# Fitting a minibinder to a head decoration protein

A methionine on a strand of the head decoration protein from Enterobacterales offers a binder a flexible, greasy side chain to gather around. Here that target meets a 76-residue helical minibinder. Every structure and binding outcome below is a computer prediction, and none is a measurement.

Target sequence: MDQISQNPFQPGVRQAVFNPDQLISGPLQVVTDTVAIAKAGILKRGTILGKITASREYVLCKKDAADGSEKPCAILVDDVNTTEDSVLGGVYLMGEFNHHKTTYDATWTIPELTDELRQFSIFLRDSVQA

Starting binder: SYSRYRDEAERLFEELERVRREYGEEYLENFIEIFREMFENARSEEEFERIFRIFKSNAEYLIEEIEREKEERRRR

This is the structural model for those sequences.
């Protein structure tokens, strides 16, 4: 009856994956981590992120960045507000995701992101799959 | 003992490495590294077992997908 959101800080959890907004797509079990998300602004669940090499902080992945974060490598688990400071937040490091439910910088197209994210075992799908 | 899962995990890591090289699926390198780090950071037998269950499930799924896709291409 009731469904429980996946705990992003504990791998190995779930027989059932709670997917209220249909972001998670397919049978590959998600893997998450807690990371520092850099001061910038408000980011929504499903935002495609890159990692700044020097600080190891995650930011919106922009193709024209030059600090390492131009390489898409993670997807944000829950909305975060980094307007005032960096915050700790959950990211998906692995899984299958419906690309219609992701958010990404306008510098990218989905075919480009699909190719790049595959290198991280993050697979963009056209629809939710069993 | 916790070694039960370690031996099985290591055999599965070896299979993933074989599949990566045989089929050229370079993304498996990152997959392997993620789980090796998770196993190294596990602080209890219970945590190791939970990581192992996800690892085994995902590894077997990916291996099956890769082998199925290759078989389909050979049949054309």
């Amino acid at each position: 009856m009731d469904q429980i959101s996946q705990n992003p800080f504990q791998p190995g959890v779930r027989q059932a994956v709670f997917n209220p907004d249909q972001l998670i797509s397919g049978p590959l079990q998600v893997v998450t981590d807690t990371v520092a998300i850099a001061k910038a602004g408000i980011l929504k669940r499903g935002t495609i992120l890159g990692k700044i090499t020097a600080s190891r902080e995650y930011v919106l992945c922009k193709k024209d960045a030059a600090d390492g974060s131009e390489k898409p490598c993670a997807i944000l688990v829950d909305d975060v507000n980094t307007t005032e400071d960096s915050v700790l937040g959950g990211v998906y490091l692995m899984g299958e995701f419906n690309h219609h439910k992701t958010t990404y910088d306008a510098t990218w197209t989905i075919p480009e992101l699909t190719d790049e994210l595959r290198q991280f075992s993050i697979f963009l799908r056209d629809s939710v799959q069993a | 003992s916790y070694s039960r899962y370690r031996d099985e995990a290591e055999r599965l890591f070896e299979e993933l490495e074989r599949v990566r090289r045989e089929y050229g699926e370079e993304y498996l390198e990152n997959f392997i590294e993620i789980f090796r780090e998770m196993f190294e950071n596990a602080r209890s037998e219970e945590e190791f077992e939970r990581i192992f269950r996800i690892f085994k499930s995902n590894a077997e799924y990916l291996i099956e997908e890769i082998e199925r896709e290759k078989e389909e291409r050979r049949r054309r």

The methionine is target Met94, and the binder's second helix covers it with Phe31, Ile34 and Phe35. The third helix lies along the target loop containing Pro27, Leu28 and Gln29. Each trial alters the working design, meaning the best so far, and is compared with it. Residues belong to the binder unless marked as the target's.

## Trial 1: Tyrosine in place of Phe31, lysine in place of Arg50

Phe31 rests on target Met94, while Arg50, on helix 3, grazes target Gln10. What should these substitutions do to target engagement?

Weaker engagement is predicted. Tyr31 still meets target Met94, and Lys50 has no lasting partner. The added hydroxyl may be costly in greasy surroundings, but the two effects cannot be separated.

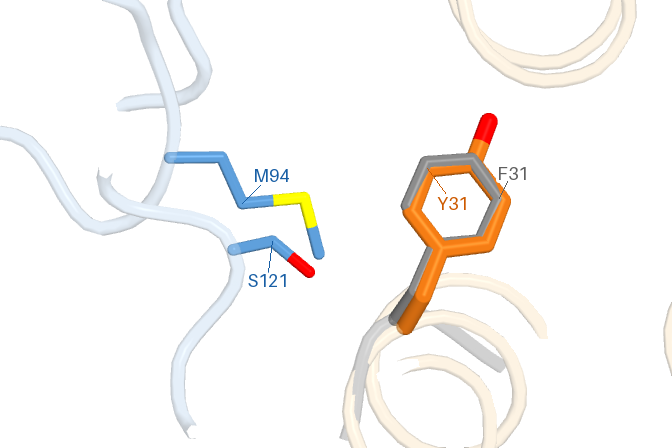
Tyrosine in place of Phe31 near target Met94 and Ser121, with the old side chain gray, the new one orange and target residues blue. Dashes in these pictures mark polar contacts in a single prediction; the description keeps to bonds found in a majority of the models.

## Trial 2: Alanine in place of Tyr61

Tyr61, on helix 3, lies against target Pro27, Leu28 and Glu96, and hydrogen-bonds to that glutamate. What happens to binding in the alanine variant?

It likely falls sharply. The binder can no longer be placed on the target with confidence. Alanine has neither ring nor hydroxyl, so the substitution probably removes an anchor.

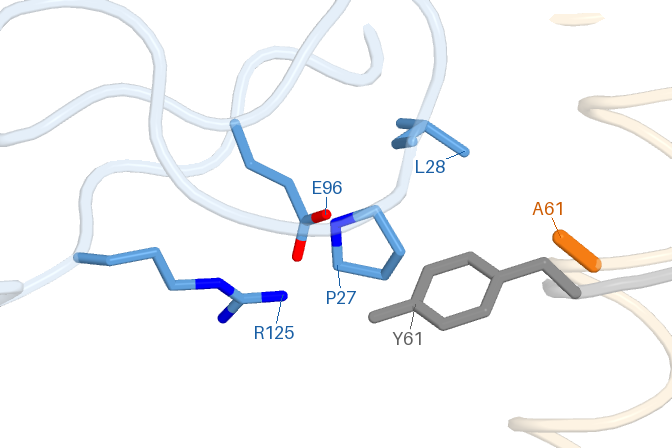
Alanine in place of Tyr61, with target Pro27, Leu28, Glu96 and Arg125.

## Trial 3: Valine in place of Asn30, glutamate in place of Ile34

On helix 2, Asn30 touches target Phe120 and Ile34 touches target Met94. Which direction does predicted binding move with this pair?

Downward. Both new side chains keep those partners, but the binder shifts and Ile54 leaves target Gln29. A charge pressed against methionine is a plausible cause, though the valine may contribute.

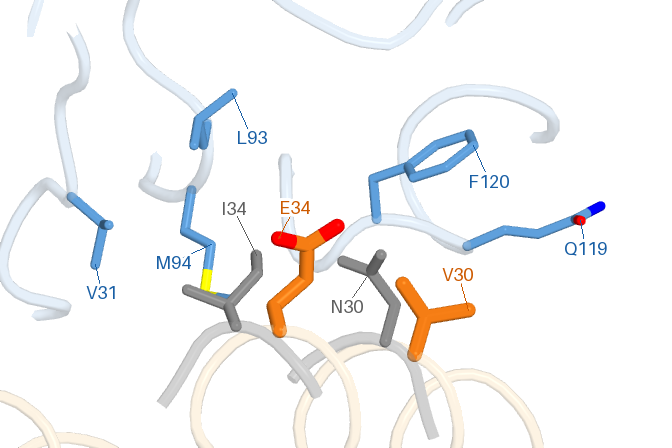
Valine in place of Asn30 and glutamate in place of Ile34, near target Met94 and Phe120.

## Trial 4: Phenylalanine in place of Ser57

Ser57, on helix 3, hydrogen-bonds to target Gln29. True or false: would the phenylalanine variant outperform the working design?

True, it is predicted to bind better, and Phe57 is carried forward. The ring gives up the hydrogen bond and settles against target Pro27 and Gln29. Aromatic rings pair well with proline, and covering more of this loop probably outweighs the lost bond.

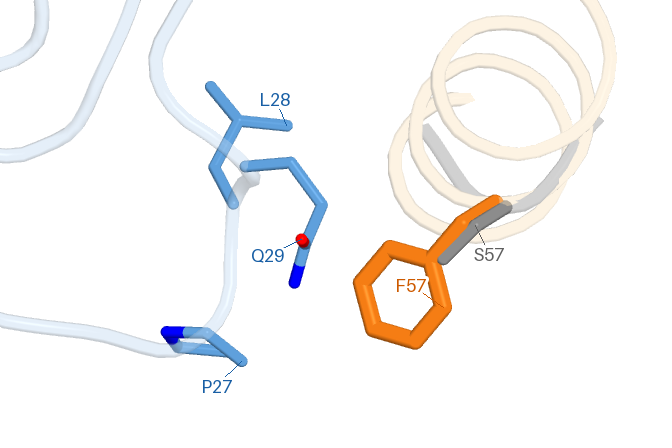
Phenylalanine in place of Ser57, with target Pro27, Leu28 and Gln29.

## Trial 5: Methionine in place of Tyr27, phenylalanine in place of Asn58

Tyr27, on helix 2, contacts target Arg118, Gln119 and Phe123. Asn58, on helix 3, touches target Leu28 and Gln29 and hydrogen-bonds to the latter's backbone. Would this variant hold the target more firmly?

No, the modelled hold is much looser. Met27 keeps the tyrosine's partners. Phe58 loses the backbone bond and reaches toward target Val31 and Met94, while Phe57 and Tyr61 slip off target Pro27. New contacts elsewhere, including a salt bridge from Glu69 to target Arg118, apparently cannot repay the disturbed grip on the loop.

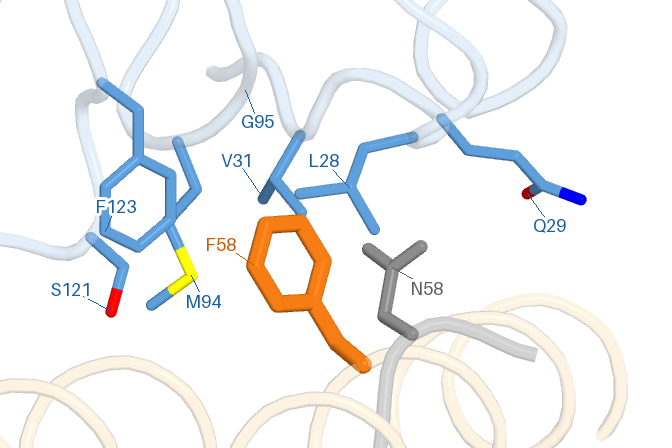
Phenylalanine in place of Asn58, among target Leu28, Gln29, Val31 and Met94.

## Trial 6: Asparagine in place of Ile54

Ile54, on helix 3, only brushes target Gln29 and Val31. Is the effect of asparagine on affinity positive, negative or null?

The computed effect is negative. Asn54 hydrogen-bonds to the backbone of target Val30, but Phe57 loses target Pro27. A polar group must shed water to form such a bond, so the gain may be too small to offset the lost packing.

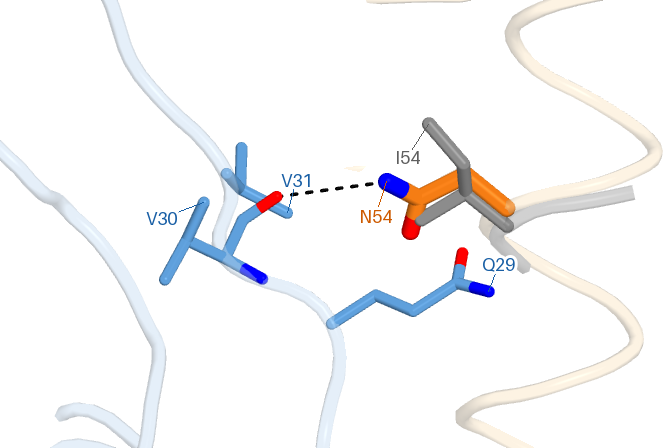
Asparagine in place of Ile54, with target Gln29, Val30 and Val31.

## Trial 7: Tryptophan in place of Phe57, phenylalanine in place of Tyr61

Both existing rings touch target Pro27, and Tyr61 also bonds to target Glu96. What consequence would you predict for engagement?

Probably weaker engagement. Trp57 hydrogen-bonds to the backbone of target Pro27 and leans on target Gln29. Phe61 stays on the loop but loses target Glu96. The missing hydroxyl is a reasonable suspect, although the bulkier tryptophan could also matter.

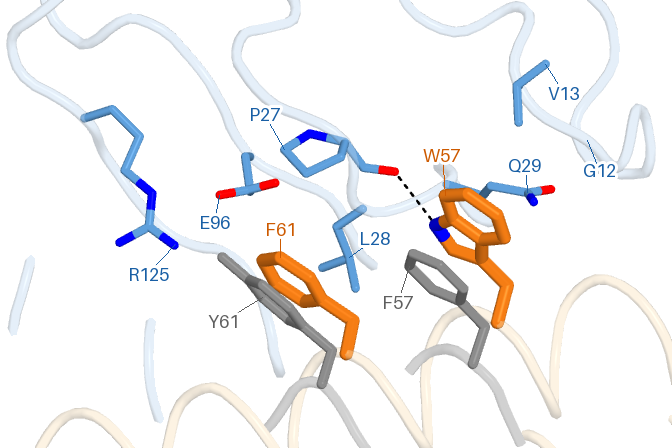
Tryptophan in place of Phe57 and phenylalanine in place of Tyr61, near target Pro27, Leu28, Gln29 and Glu96.

## Trial 8: Aspartate in place of Glu25

Glu25, in a binder loop, forms a salt bridge with target Arg118. What happens to binding with aspartate there?

It is expected to go down. Asp25 makes no persistent contact with the target. It carries the same charge but is one carbon shorter, which seems to leave the arginine out of reach.

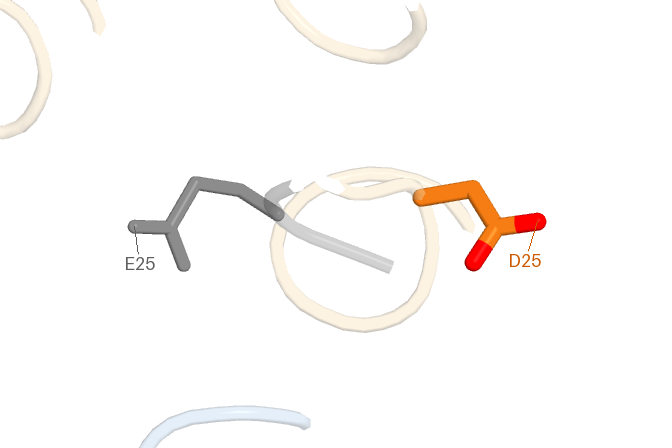
Aspartate in place of Glu25, with the old binder laid onto the new pose and no target residue near enough to draw.

## Trial 9: Methionine in place of Leu62, aspartate in place of Glu65

On helix 3, Leu62 touches target Leu28 and Phe123, while Glu65 has no regular partner on the target. Which way does binding move?

Steeply downward, by prediction. Met62 keeps target Leu28 but loses target Phe123, and Asp65 stays unengaged. Branched leucine may fill this space better, and aspartate, a poorer helix former than glutamate, may add to the cost.

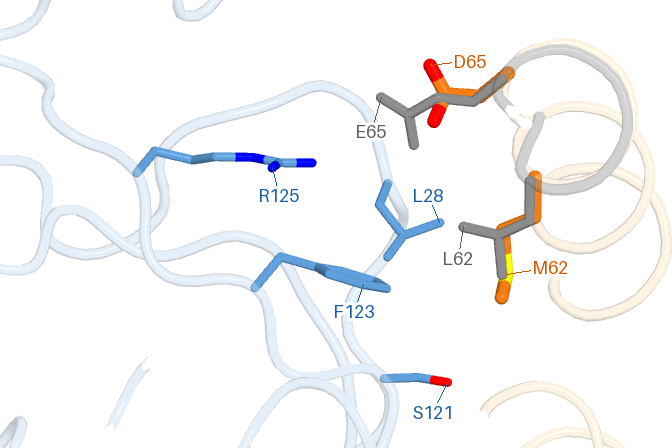
Methionine in place of Leu62 and aspartate in place of Glu65, with target Leu28, Ser121, Phe123 and Arg125.

## Trial 10: Arginine in place of Asn41, asparagine in place of Ile54

Asn41, on helix 2, has no stable target contact, and Ile54 skims target Gln29 and Val31. True or false: would this variant bind better than the working design?

False, it is predicted to underperform. Arg41 forms a salt bridge with target Asp33, and Asn54 again bonds to the backbone of target Val30. However, Phe57 leaves target Pro27, and Tyr61 no longer rests against target Glu96. The bridge appears unable to rescue Asn54.

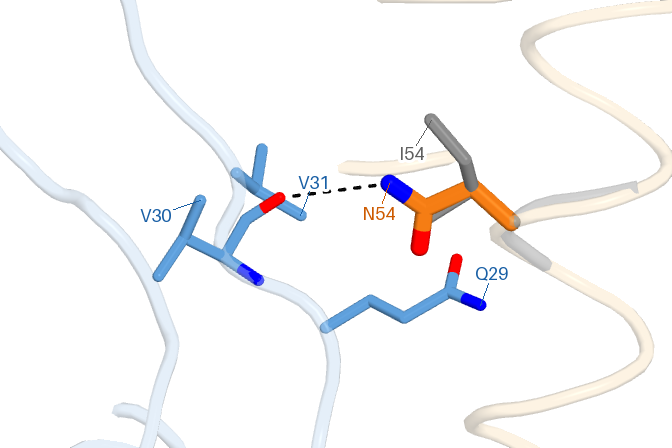
Asparagine in place of Ile54, beside target Gln29, Val30 and Val31.

## Trial 11: Phenylalanine in place of both Tyr61 and Glu65

Tyr61 spans target Pro27, Leu28 and Glu96, whereas Glu65 holds nothing on the target consistently. Would these substitutions give a firmer hold?

No, the predicted hold is far weaker. Phe61 again keeps the loop and loses target Glu96, and Phe65 finds no partner. Suspicion returns to the missing hydroxyl, but the contacts do not explain why this drop exceeds that of trial 7.

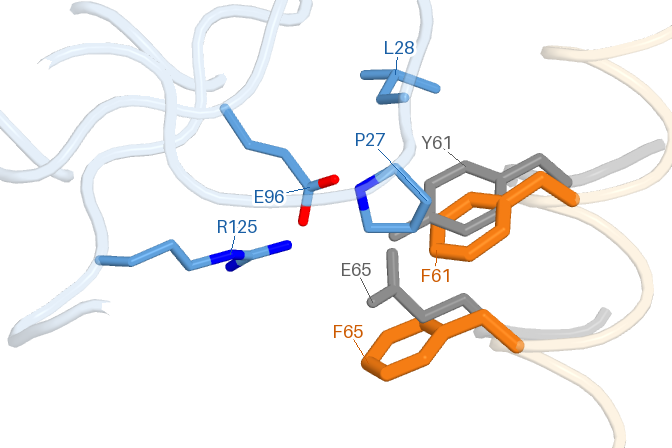
Phenylalanine in place of Tyr61 and Glu65, with target Pro27, Leu28, Glu96 and Arg125.

## Trial 12: Isoleucine in place of Asn30, tyrosine in place of Phe31

Asn30 sits against target Phe120, and Phe31 against target Met94. Is the pair's effect on affinity positive, negative or null?

Strongly negative, as computed. Both positions retain their partners, though Tyr61 loses its packing against target Glu96. That alone hardly explains so large a fall. Tyr31 also features in the loss in trial 1, but neither trial isolates it.

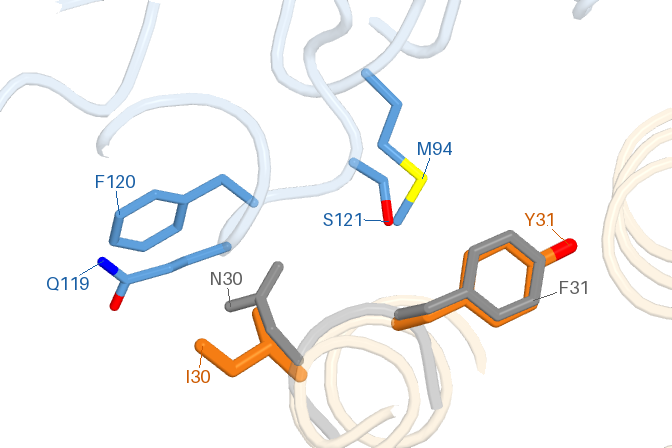
Isoleucine in place of Asn30 and tyrosine in place of Phe31, near target Met94 and Phe120.

## Trial 13: Tryptophan in place of Asn30, glutamine in place of Asn58

Asn30 touches target Phe120, and Asn58 bonds to the backbone of target Gln29. How should engagement respond to this pair?

It is predicted to weaken greatly, and no trustworthy bound arrangement emerges. Glutamine keeps the amide but may carry it too far for the backbone bond. Tryptophan's bulk could also be responsible.

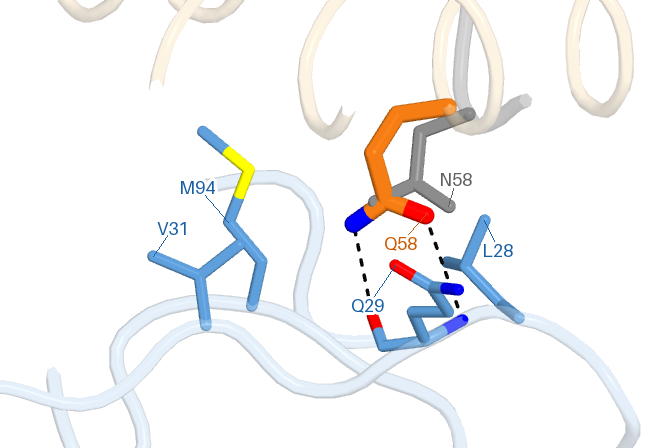
Glutamine in place of Asn58, with target Leu28, Gln29, Val31 and Met94.

## Trial 14: Glutamate in place of Asn58

Asn58, tucked against target Leu28 and Gln29, now changes alone. What becomes of binding?

It likely drops a long way, and the binder's placement is again uncertain. Glutamate is longer, charged and unable to donate a hydrogen bond from its side chain. Together with the phenylalanine and glutamine variants, this suggests a spot suited to a short, neutral amide.

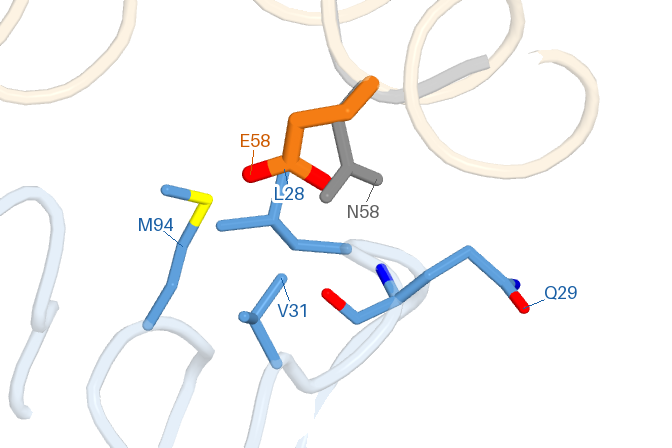
Glutamate in place of Asn58, laid onto the earlier design's pose, with target Leu28, Gln29, Val31 and Met94.

## Trial 15: Threonine in place of Tyr27, valine in place of Ile34

Tyr27 lies across target Arg118, Gln119 and Phe123, and Ile34 meets target Met94. In which direction does modelled binding move?

Downward. Thr27 bonds to the backbone of target Arg118 and keeps target Gln119, but misses target Phe123. Val34 still touches target Met94. Both side chains shrink, so reduced hydrophobic coverage is a likely explanation.

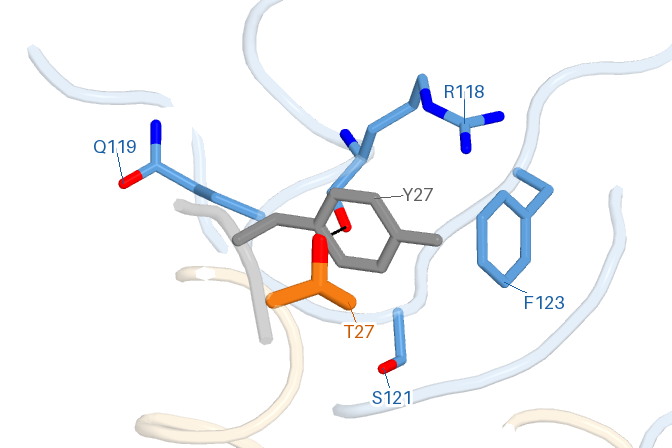
Threonine in place of Tyr27, with target Arg118, Gln119, Ser121 and Phe123.

## Trial 16: Leucine in place of Ile34, arginine in place of Glu67

Ile34 contacts target Met94, while Glu67, on helix 3, has no lasting target contact. True or false: would this variant outperform the working design?

True, better binding is predicted, and both substitutions join Phe57 in the working design. Leu34 rests on target Leu93, and Asn30 trades its contact with target Phe120 for a hydrogen bond to the backbone of target Gln119. Leucine's shape may seat helix 2 more comfortably. Arg67 has no steady target partner but could act through overall charge, so neither substitution earns sole credit.

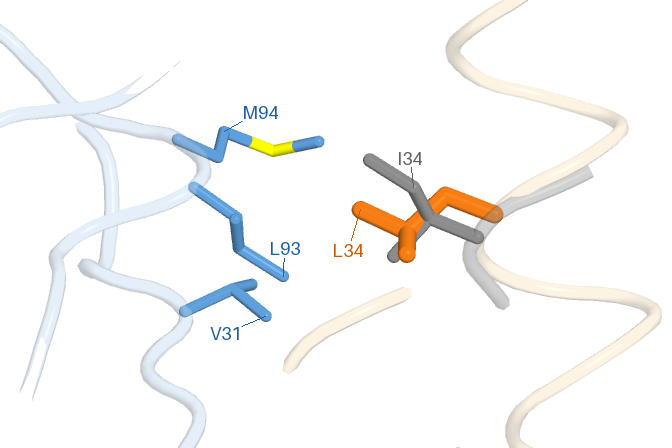
Leucine in place of Ile34, with target Val31, Leu93 and Met94.

## Trial 17: Aspartate in place of Glu25

In the updated working design, Glu25 still pairs with target Arg118. Would aspartate hold the target more firmly here?

No, less firmly, according to the prediction. The salt bridge disappears as in trial 8, with no new contact for Asp25. This supports the idea that reach matters as well as charge.

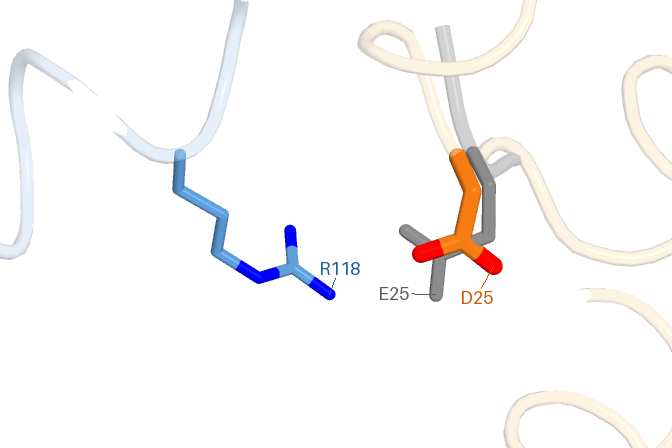
Aspartate in place of Glu25 near target Arg118, with the old binder laid onto the new pose.

## Trial 18: Aspartate in place of Glu25, arginine in place of Asn41

Glu25 bridges to target Arg118, and Asn41 lacks a regular target partner. Is the combined effect on affinity positive, negative or null?

The expected effect is negative. Asp25 loses its bridge, Arg41 makes one with target Asp33, and Asn30 regains target Phe120. The two salt bridges do not appear interchangeable, and the working design stays as it is.

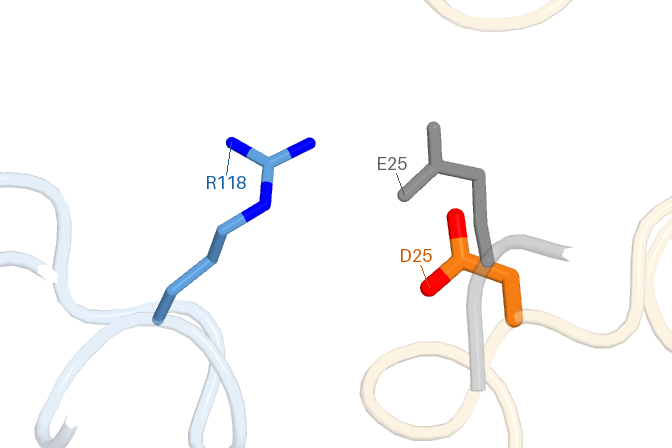
Aspartate in place of Glu25, with target Arg118.

## What this target wants from a binder

The best design comes from trial 16 and is predicted to bind far better than the start. It carries leucine in place of Ile34, phenylalanine in place of Ser57 and arginine in place of Glu67, and its interface is modelled with confidence.

Final binder: SYSRYRDEAERLFEELERVRREYGEEYLENFIELFREMFENARSEEEFERIFRIFKFNAEYLIEEIRREKEERRRR

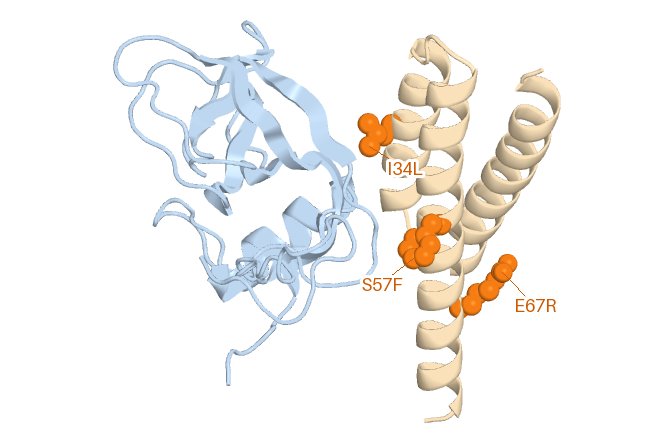
The final complex, with the target pale blue, the binder pale orange and the side chains that differ from the start as orange spheres.

Along the target loop from Pro27 to Gln29, the predictions favor phenylalanine at binder position 57, asparagine at 58 to bond with the backbone, and tyrosine at 61 to reach target Glu96. Single substitutions support all three choices. Leucine at 62, spanning target Leu28 and Phe123, also appears preferred.

Over target Val31, Leu93 and Met94, they favor a hydrophobic face of Phe31, Leu34, Phe35 and Met38, although the last two are untested. Around target Arg118 and Gln119, they favor the long acid Glu25, the broad ring of Tyr27 and the small amide Asn30. Evidence for binder positions 27, 30, 31, 34, 62 and 67 comes only from paired substitutions.

The predictions argue against enlarging or charging Asn58, trimming Tyr61, shortening Glu25 or putting asparagine in place of Ile54, and more tentatively against polar groups facing target Met94. A new hydrogen bond or salt bridge is no assurance of better predicted binding when established contacts are lost along the way.